Side-chain preferences of a minibinder against a bacterial pterin-4-alpha-carbinolamine dehydratase

The target is a putative pterin-4-alpha-carbinolamine dehydratase from bacteria, possibly a single domain of the full protein.

Target sequence: MTEILNDADRDALLAELGPKGWTLTDDGKGIQCQFKFGTFPEALGWMVRMGIIAEKMNHHPEWTNVYNRVDVTLTSHDAGGLTTLDAKLARKMSAD

The variants compared here derive from a 68-residue minibinder with the sequence: MTEEEKKRLEEMEKVFEEVDDMIGDDPGLKKLKRALKENLLKILKEPEYILEVEFSDGSILIFILKKD

Here is the predicted structure of the unmutated complex.
Amino acid sequence: MTEILNDADRDALLAELGPKGWTLTDDGKGIQCQFKFGTFPEALGWMVRMGIIAEKMNHHPEWTNVYNRVDVTLTSHDAGGLTTLDAKLARKMSAD
Amino acid sequence: MTEEEKKRLEEMEKVFEEVDDMIGDDPGLKKLKRALKENLLKILKEPEYILEVEFSDGSILIFILKKD
Repeated sequence: MTEILNDADRDALLAELGPKGWTLTDDGKGIQCQFKFGTFPEALGWMVRMGIIAEKMNHHPEWTNVYNRVDVTLTSHDAGGLTTLDAKLARKMSAD
Repeated sequence: MTEEEKKRLEEMEKVFEEVDDMIGDDPGLKKLKRALKENLLKILKEPEYILEVEFSDGSILIFILKKD
């Protein structure tokens, strides 16, 4: 079930994922991270794997690839805040 | 096609083989794989590429790929 994270769960999520590079967006309603890879095919391959996971979850990132870098933003536009789906996908992306 | 482009193509073919277990028989995920494979040469050659894949429930997955 998709739920907006309460303050405690949001703070716990940021403490977990902050060391892995995740930060709040400026409006506080999303999280963002930059991932770097050794080559473009490694970055694209990672995006293919994460895209499959996102599709299975029916929750999709906003992301851009520039050569070996992928800039990811996760938001739940209709929810008005950071959600359990944002947290779940962020964890999967950080698990490699 | 350059030797570097051939190497990149081979690397991506391996990625597509590796994801087959994740995809299984899901028609939406097979559509995603097919769209990426059909556009692979353009993805490798173009300075910027946008790939949109629409699934049966109306959702859209968008890749925005820039090489410089």

The site on the target has a helical part, running from F40, P41 and L44 through M47, V48 and I52 to E55 and K56. A loop carrying N58, H60 and P61 then leads into a strand, W63 to V66, followed by Y67. All structures and changes in binding are computational predictions, and none has been confirmed by measurement. Each design is compared with its parent, the best design up to that point.

The first design carries I23L in the binder's first helix. The starting design has no reliably modelled placement on the target, so I23 has no assignable contacts. Put simply, I23L is predicted to make the binder stick less tightly. The variant cannot be placed reliably either, which leaves the result without a structural explanation, and I23 stays.

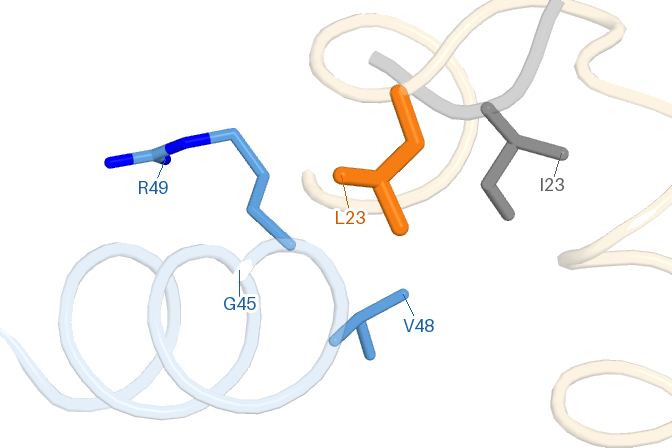
I23L near target G45, V48 and R49, with the parent laid onto the variant's pose, the old side chain in gray, the new one in orange and target residues in blue. These views use one predicted model apiece and draw its polar contacts as dashes; the text counts only contacts that most of the models share.

R8F changes another position in the first helix, where the old contacts are likewise unknown. The prediction makes it a winner by a wide margin. The binder now takes a defined pose, with F8 resting against target F40, P41 and L44. An aromatic ring probably suits this nonpolar patch much better than a flexible, charged arginine, and may anchor the helix. This design becomes the parent.

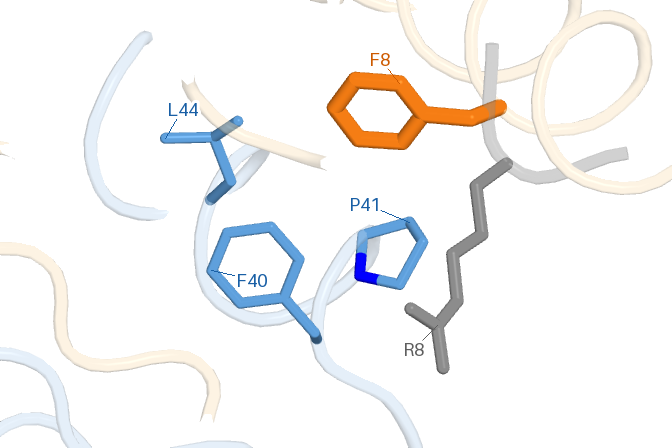
R8F with target F40, P41 and L44.

I64E lies in the binder's second strand, where I64 touches target T64 and forms a backbone hydrogen bond with target N65. The variant is predicted to associate about as readily as the parent. E64 keeps both interactions and adds a hydrogen bond to T64. The backbone pairing may matter more here than the side chain, and the mutation is not kept.

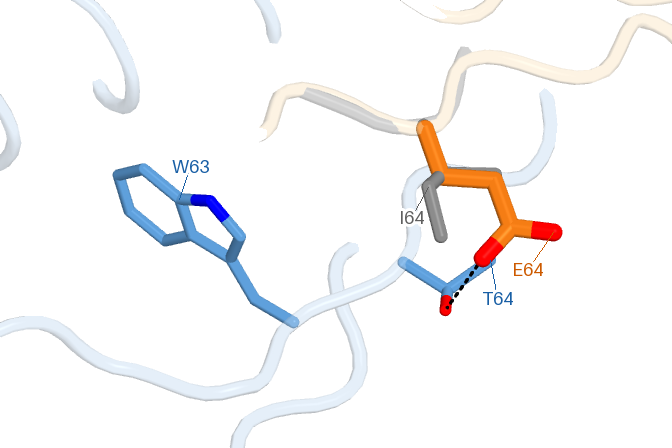
I64E with target W63 and T64.

F63L alters the neighbouring strand residue, whose ring lies against target M47 and W63. This mutation is expected to weaken the complex greatly. L63 makes no lasting contact, and binder F16, L32 and F55 lose their contacts with target V48, I52 and H60, respectively. Leucine seems too small to fill the ring's place, with effects that spread across the interface. F63 stays.

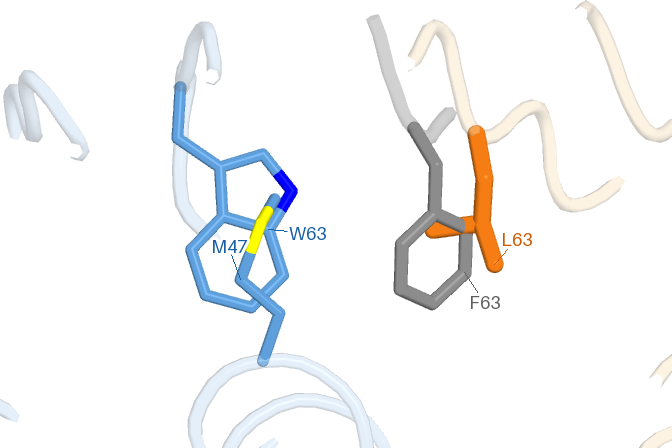
F63L with target M47 and W63.

F8Y adds a hydroxyl to the binder ring that sits on target F40, P41 and L44. After this mutation, the predicted affinity is much lower. Y8 retains only P41, and although binder M12 gains a contact with target G45, binder K66 loses its contact with target T64. A polar group is probably unwelcome on this nonpolar patch, and the parent is unchanged.

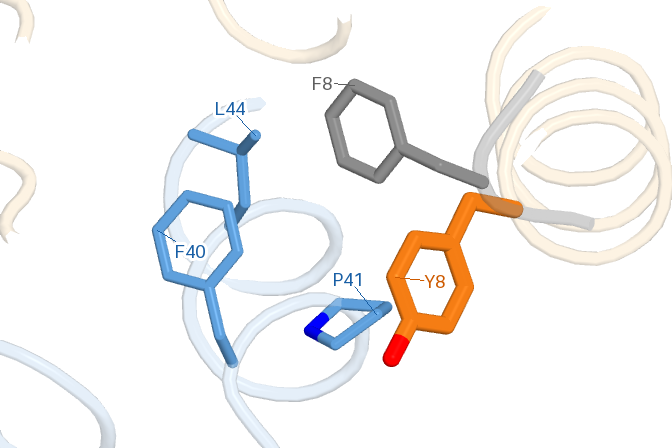
F8Y with target F40, P41 and L44.

K66L falls at the end of the second strand, where K66 touches target T64 and V66 and makes backbone hydrogen bonds with target N65 and Y67. In short, the modelled binder holds on far less tightly. L66 touches only V66, and both hydrogen bonds are gone. Leucine has the same backbone groups, so the loss suggests that the strand end shifts away from its partner. K66 is retained.

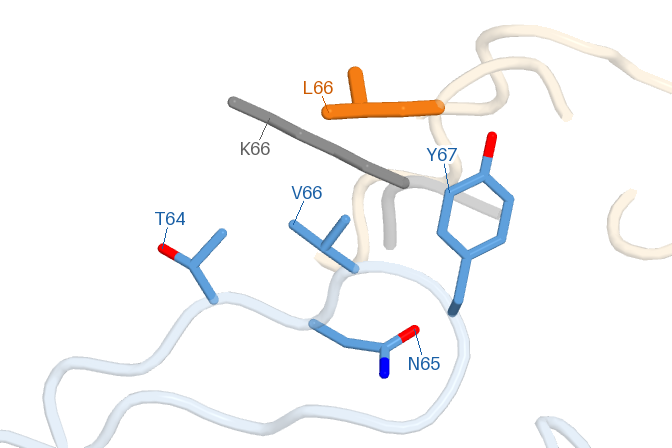
K66L with target T64, N65, V66 and Y67.

D68Q changes the binder's C-terminal residue, which has no persistent contact with the target. It comes out as a winner for predicted binding. Q68 only grazes target V66, which is too little to explain the gain with confidence, although the longer side chain or the removal of a negative charge may help. D68Q joins R8F in the parent.

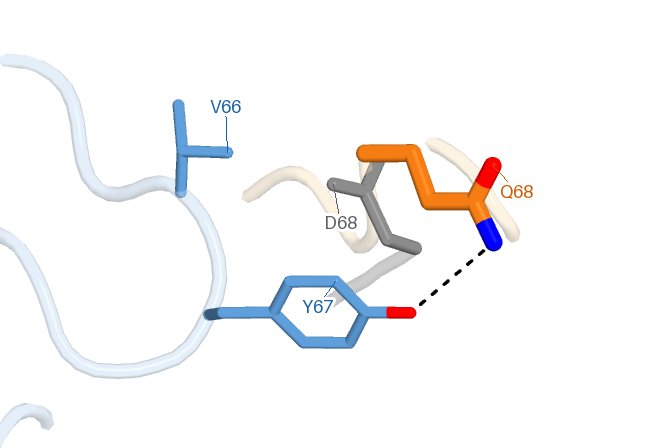
D68Q with target V66 and Y67.

F55N replaces a ring in the binder's first strand that rests on target E55 and H60. The variant is predicted to associate less readily than the parent. N55 still touches E55 and forms hydrogen bonds with target E55 and N58, while binder D57 also bonds to N58, but the H60 contact disappears. The new polar bonds compete with water and apparently do not repay the lost aromatic packing, so F55 stays.

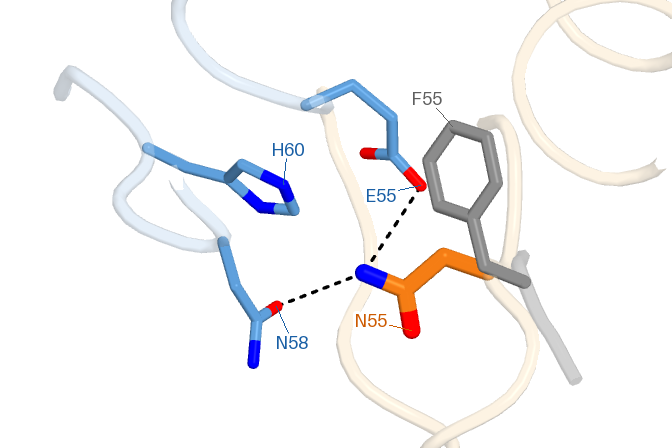
F55N with target E55, N58 and H60.

F63Y puts a hydroxyl on the binder ring that meets target M47 and W63. The complex is expected to be much weaker as a result. Y63 only brushes those residues. Binder L32 and F55 lose contact with target I52 and H60, respectively, and binder I60 loses its backbone hydrogen bond to H60. Taken with F63L, this suggests a closely fitted nonpolar site that accepts neither a smaller side chain nor a polar extension. The mutation is dropped.

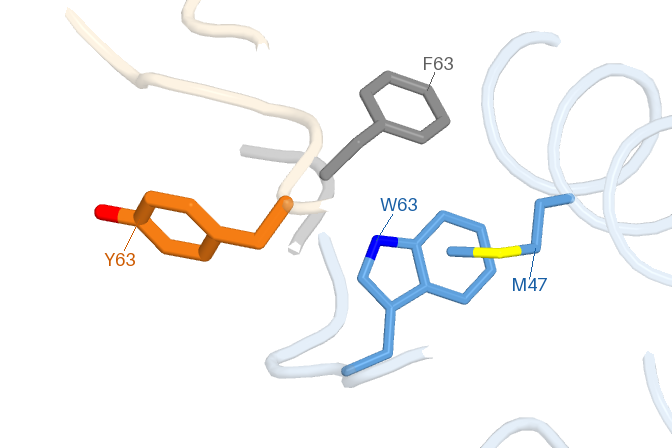
F63Y with target M47 and W63.

M12S shortens a first-helix residue that touches target L44. With serine in place, the computed affinity is far lower. S12 has no stable contact, and binder V19, further along the helix, loses its contact with target R49. Serine is probably too short and polar to continue the nonpolar surface next to binder F8, and M12 is retained.

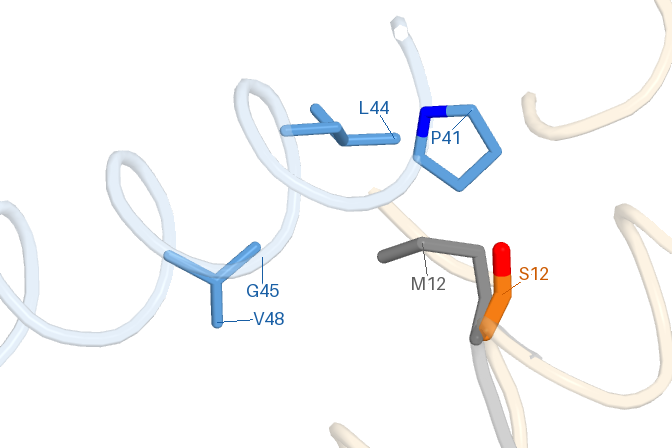
M12S with target P41, L44, G45 and V48.

L29R sits in the binder's second helix, where L29 lies against target I52, E55 and K56. Put simply, the binder is predicted to stick less tightly. R29 reaches the same residues but brings its positive charge close to K56, while binder D26 comes near the like-charged target E55. Nearby packing rearranges, and binder M22 loses its backbone hydrogen bond to K56. Charge repulsion is a likely cause, and L29 stays.

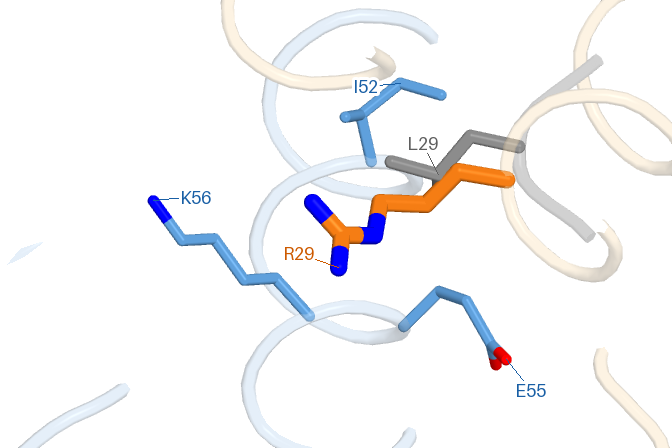
L29R with target I52, E55 and K56.

F8Y is next made in the parent that carries Q68, where F8 again touches target F40, P41 and L44. It is a loser for predicted binding, though by less than before. This time Y8 keeps all of those partners, and binder M12 again gains target G45, so lost contacts do not explain the result. A cost for partly burying the hydroxyl would fit both tyrosine designs. F8 stays.

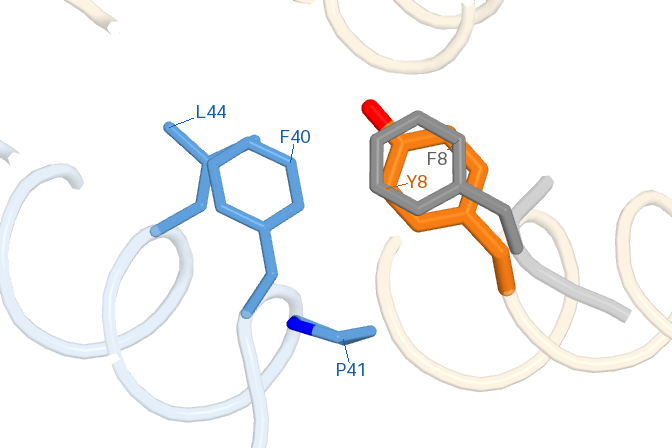
F8Y in the Q68 parent, with target F40, P41 and L44.

V19W and L65F are made together. In the first helix V19 touches target R49 and I52, and in the second strand L65 touches target L44, M47 and N65. The double variant is predicted to associate far less readily than the parent. Both new residues keep the old partners, and binder L32 and L44 gain packing against target G51 and F40, respectively. However, binder M22 parts from target I53, binder L36 from target V48, and binder K66 from target V66. The added bulk may change how the binder sits, but this design cannot separate the two mutations, and it is set aside.

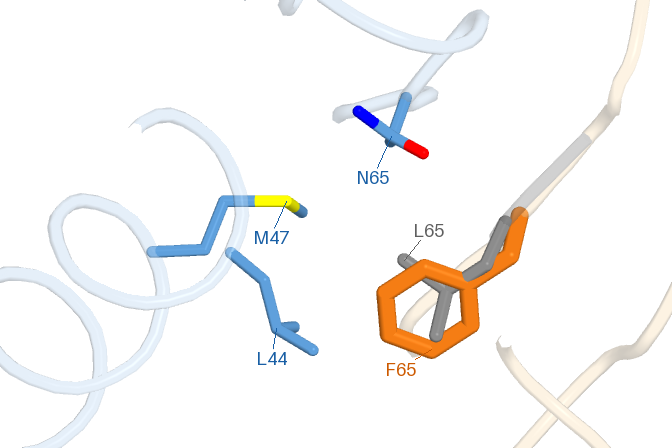
L65F in the design that also carries V19W, with target L44, M47 and N65.

L61Q changes a second-strand residue that lies against target G51 and H60. It is expected to weaken the complex substantially. Q61 keeps both contacts and adds a hydrogen bond to the G51 backbone, but binder F55 loses its hold on H60. Placing an amide in this packed position probably costs more than the hydrogen bond returns, and L61 is retained.

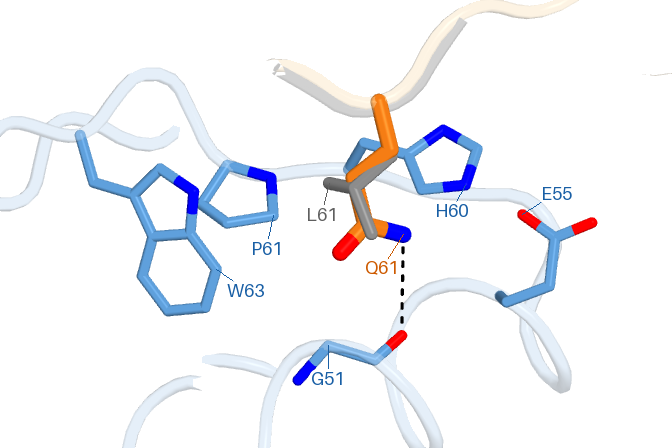
L61Q with target G51, E55, H60, P61 and W63.

L44E and Q68D together add acidic side chains to the binder's second helix and C-terminus. In the parent, binder L44 lightly touches target F40, and binder Q68 lightly touches target V66. After these mutations, the predicted affinity is much lower. Neither new residue stays in contact with the target. Q68D undoes an earlier gain and so probably contributes, while a charge near the nonpolar F40 may add to the loss, although L44E is not tested alone. Neither is kept.

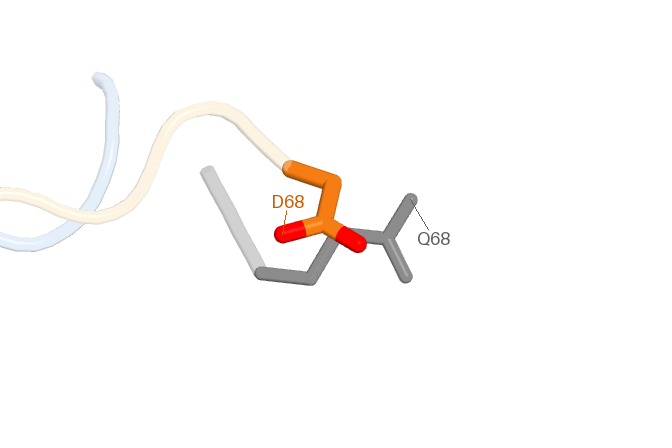
Q68D, with the parent laid onto the variant's pose and no target residue near enough to be drawn.

I62R and L65F both lie in the second strand, where I62 makes a backbone hydrogen bond to target W63 and L65 touches target L44, M47 and N65. In short, the pair is predicted to make the binder stick more tightly. R62 and F65 keep the same partners, and the differences appear elsewhere. Binder M12 gains target P41, binder L44 settles against target F40, and binder V19 moves from target R49 to V48, while binder L36 and K66 lose target V48 and V66, respectively. The larger ring may fill its site better, and arginine may suit an exposed strand position, but neither can be credited alone. Both are carried forward. The contrast with the earlier L65F pair casts suspicion on V19W without isolating it.

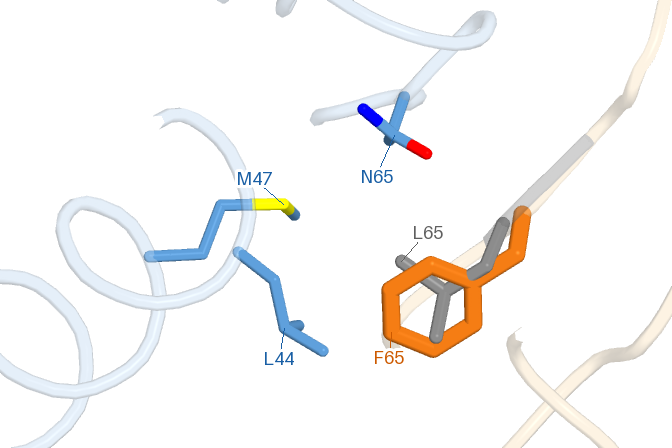
L65F in the design that also carries I62R, with target L44, M47 and N65.

I64Q returns to the binder residue that touches target T64 and pairs with the backbone of target N65. It is about neutral for predicted binding. Q64 keeps both interactions, although binder L61 loses contact with target P61 and W63. As with I64E, the position appears to work mainly through its backbone, and the parent stands.

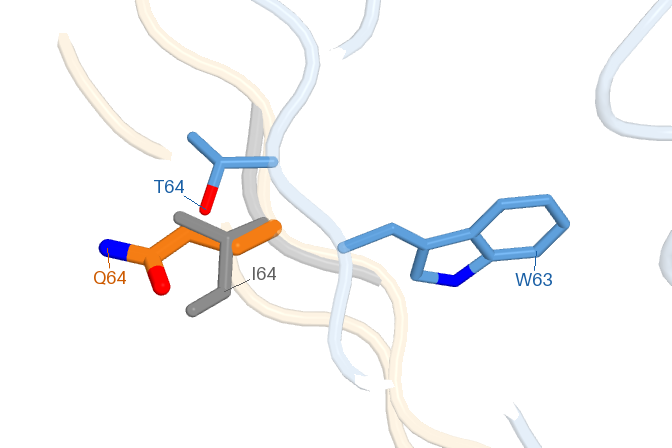
I64Q with target W63 and T64.

The best design overall carries R8F, I62R, L65F and D68Q. It is predicted to bind far better than the starting design, and its interface is modelled with confidence.

Final sequence: MTEEEKKFLEEMEKVFEEVDDMIGDDPGLKKLKRALKENLLKILKEPEYILEVEFSDGSILRFIFKKQ

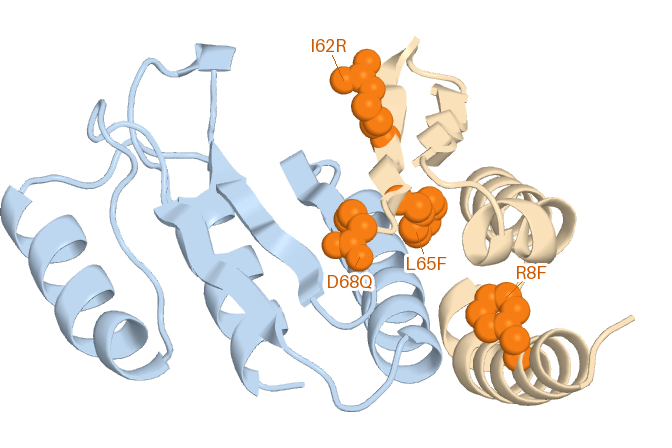
The whole final complex, with the target in pale blue, the binder in pale orange and the side chains changed by R8F, I62R, L65F and D68Q as orange spheres.

For this target, the predictions favor a binder that covers the helical surface with nonpolar side chains and pairs a strand with the target's backbone from H60 to Y67. Phenylalanine is preferred at binder position 8, against target F40, P41 and L44, and at binder position 63, against target M47 and W63. Binder M12, L29, F55 and L61 extend the nonpolar contact, and each does better than the polar or charged replacement tried. In the binder's pairing strand, lysine at position 66 preserves backbone hydrogen bonds that leucine does not, R62 and F65 are favored as a pair, and position 64 tolerates glutamate or glutamine. At the C-terminus, glutamine is preferred to aspartate.

The predictions disfavor tyrosine at binder positions 8 and 63, leucine at 63, and a positive charge beside target K56. They also argue against trading nonpolar packing for side-chain hydrogen bonds at binder positions 55 and 61. Tryptophan at binder position 19 and glutamate at 44 warrant caution, though the evidence for each comes only from a paired mutation.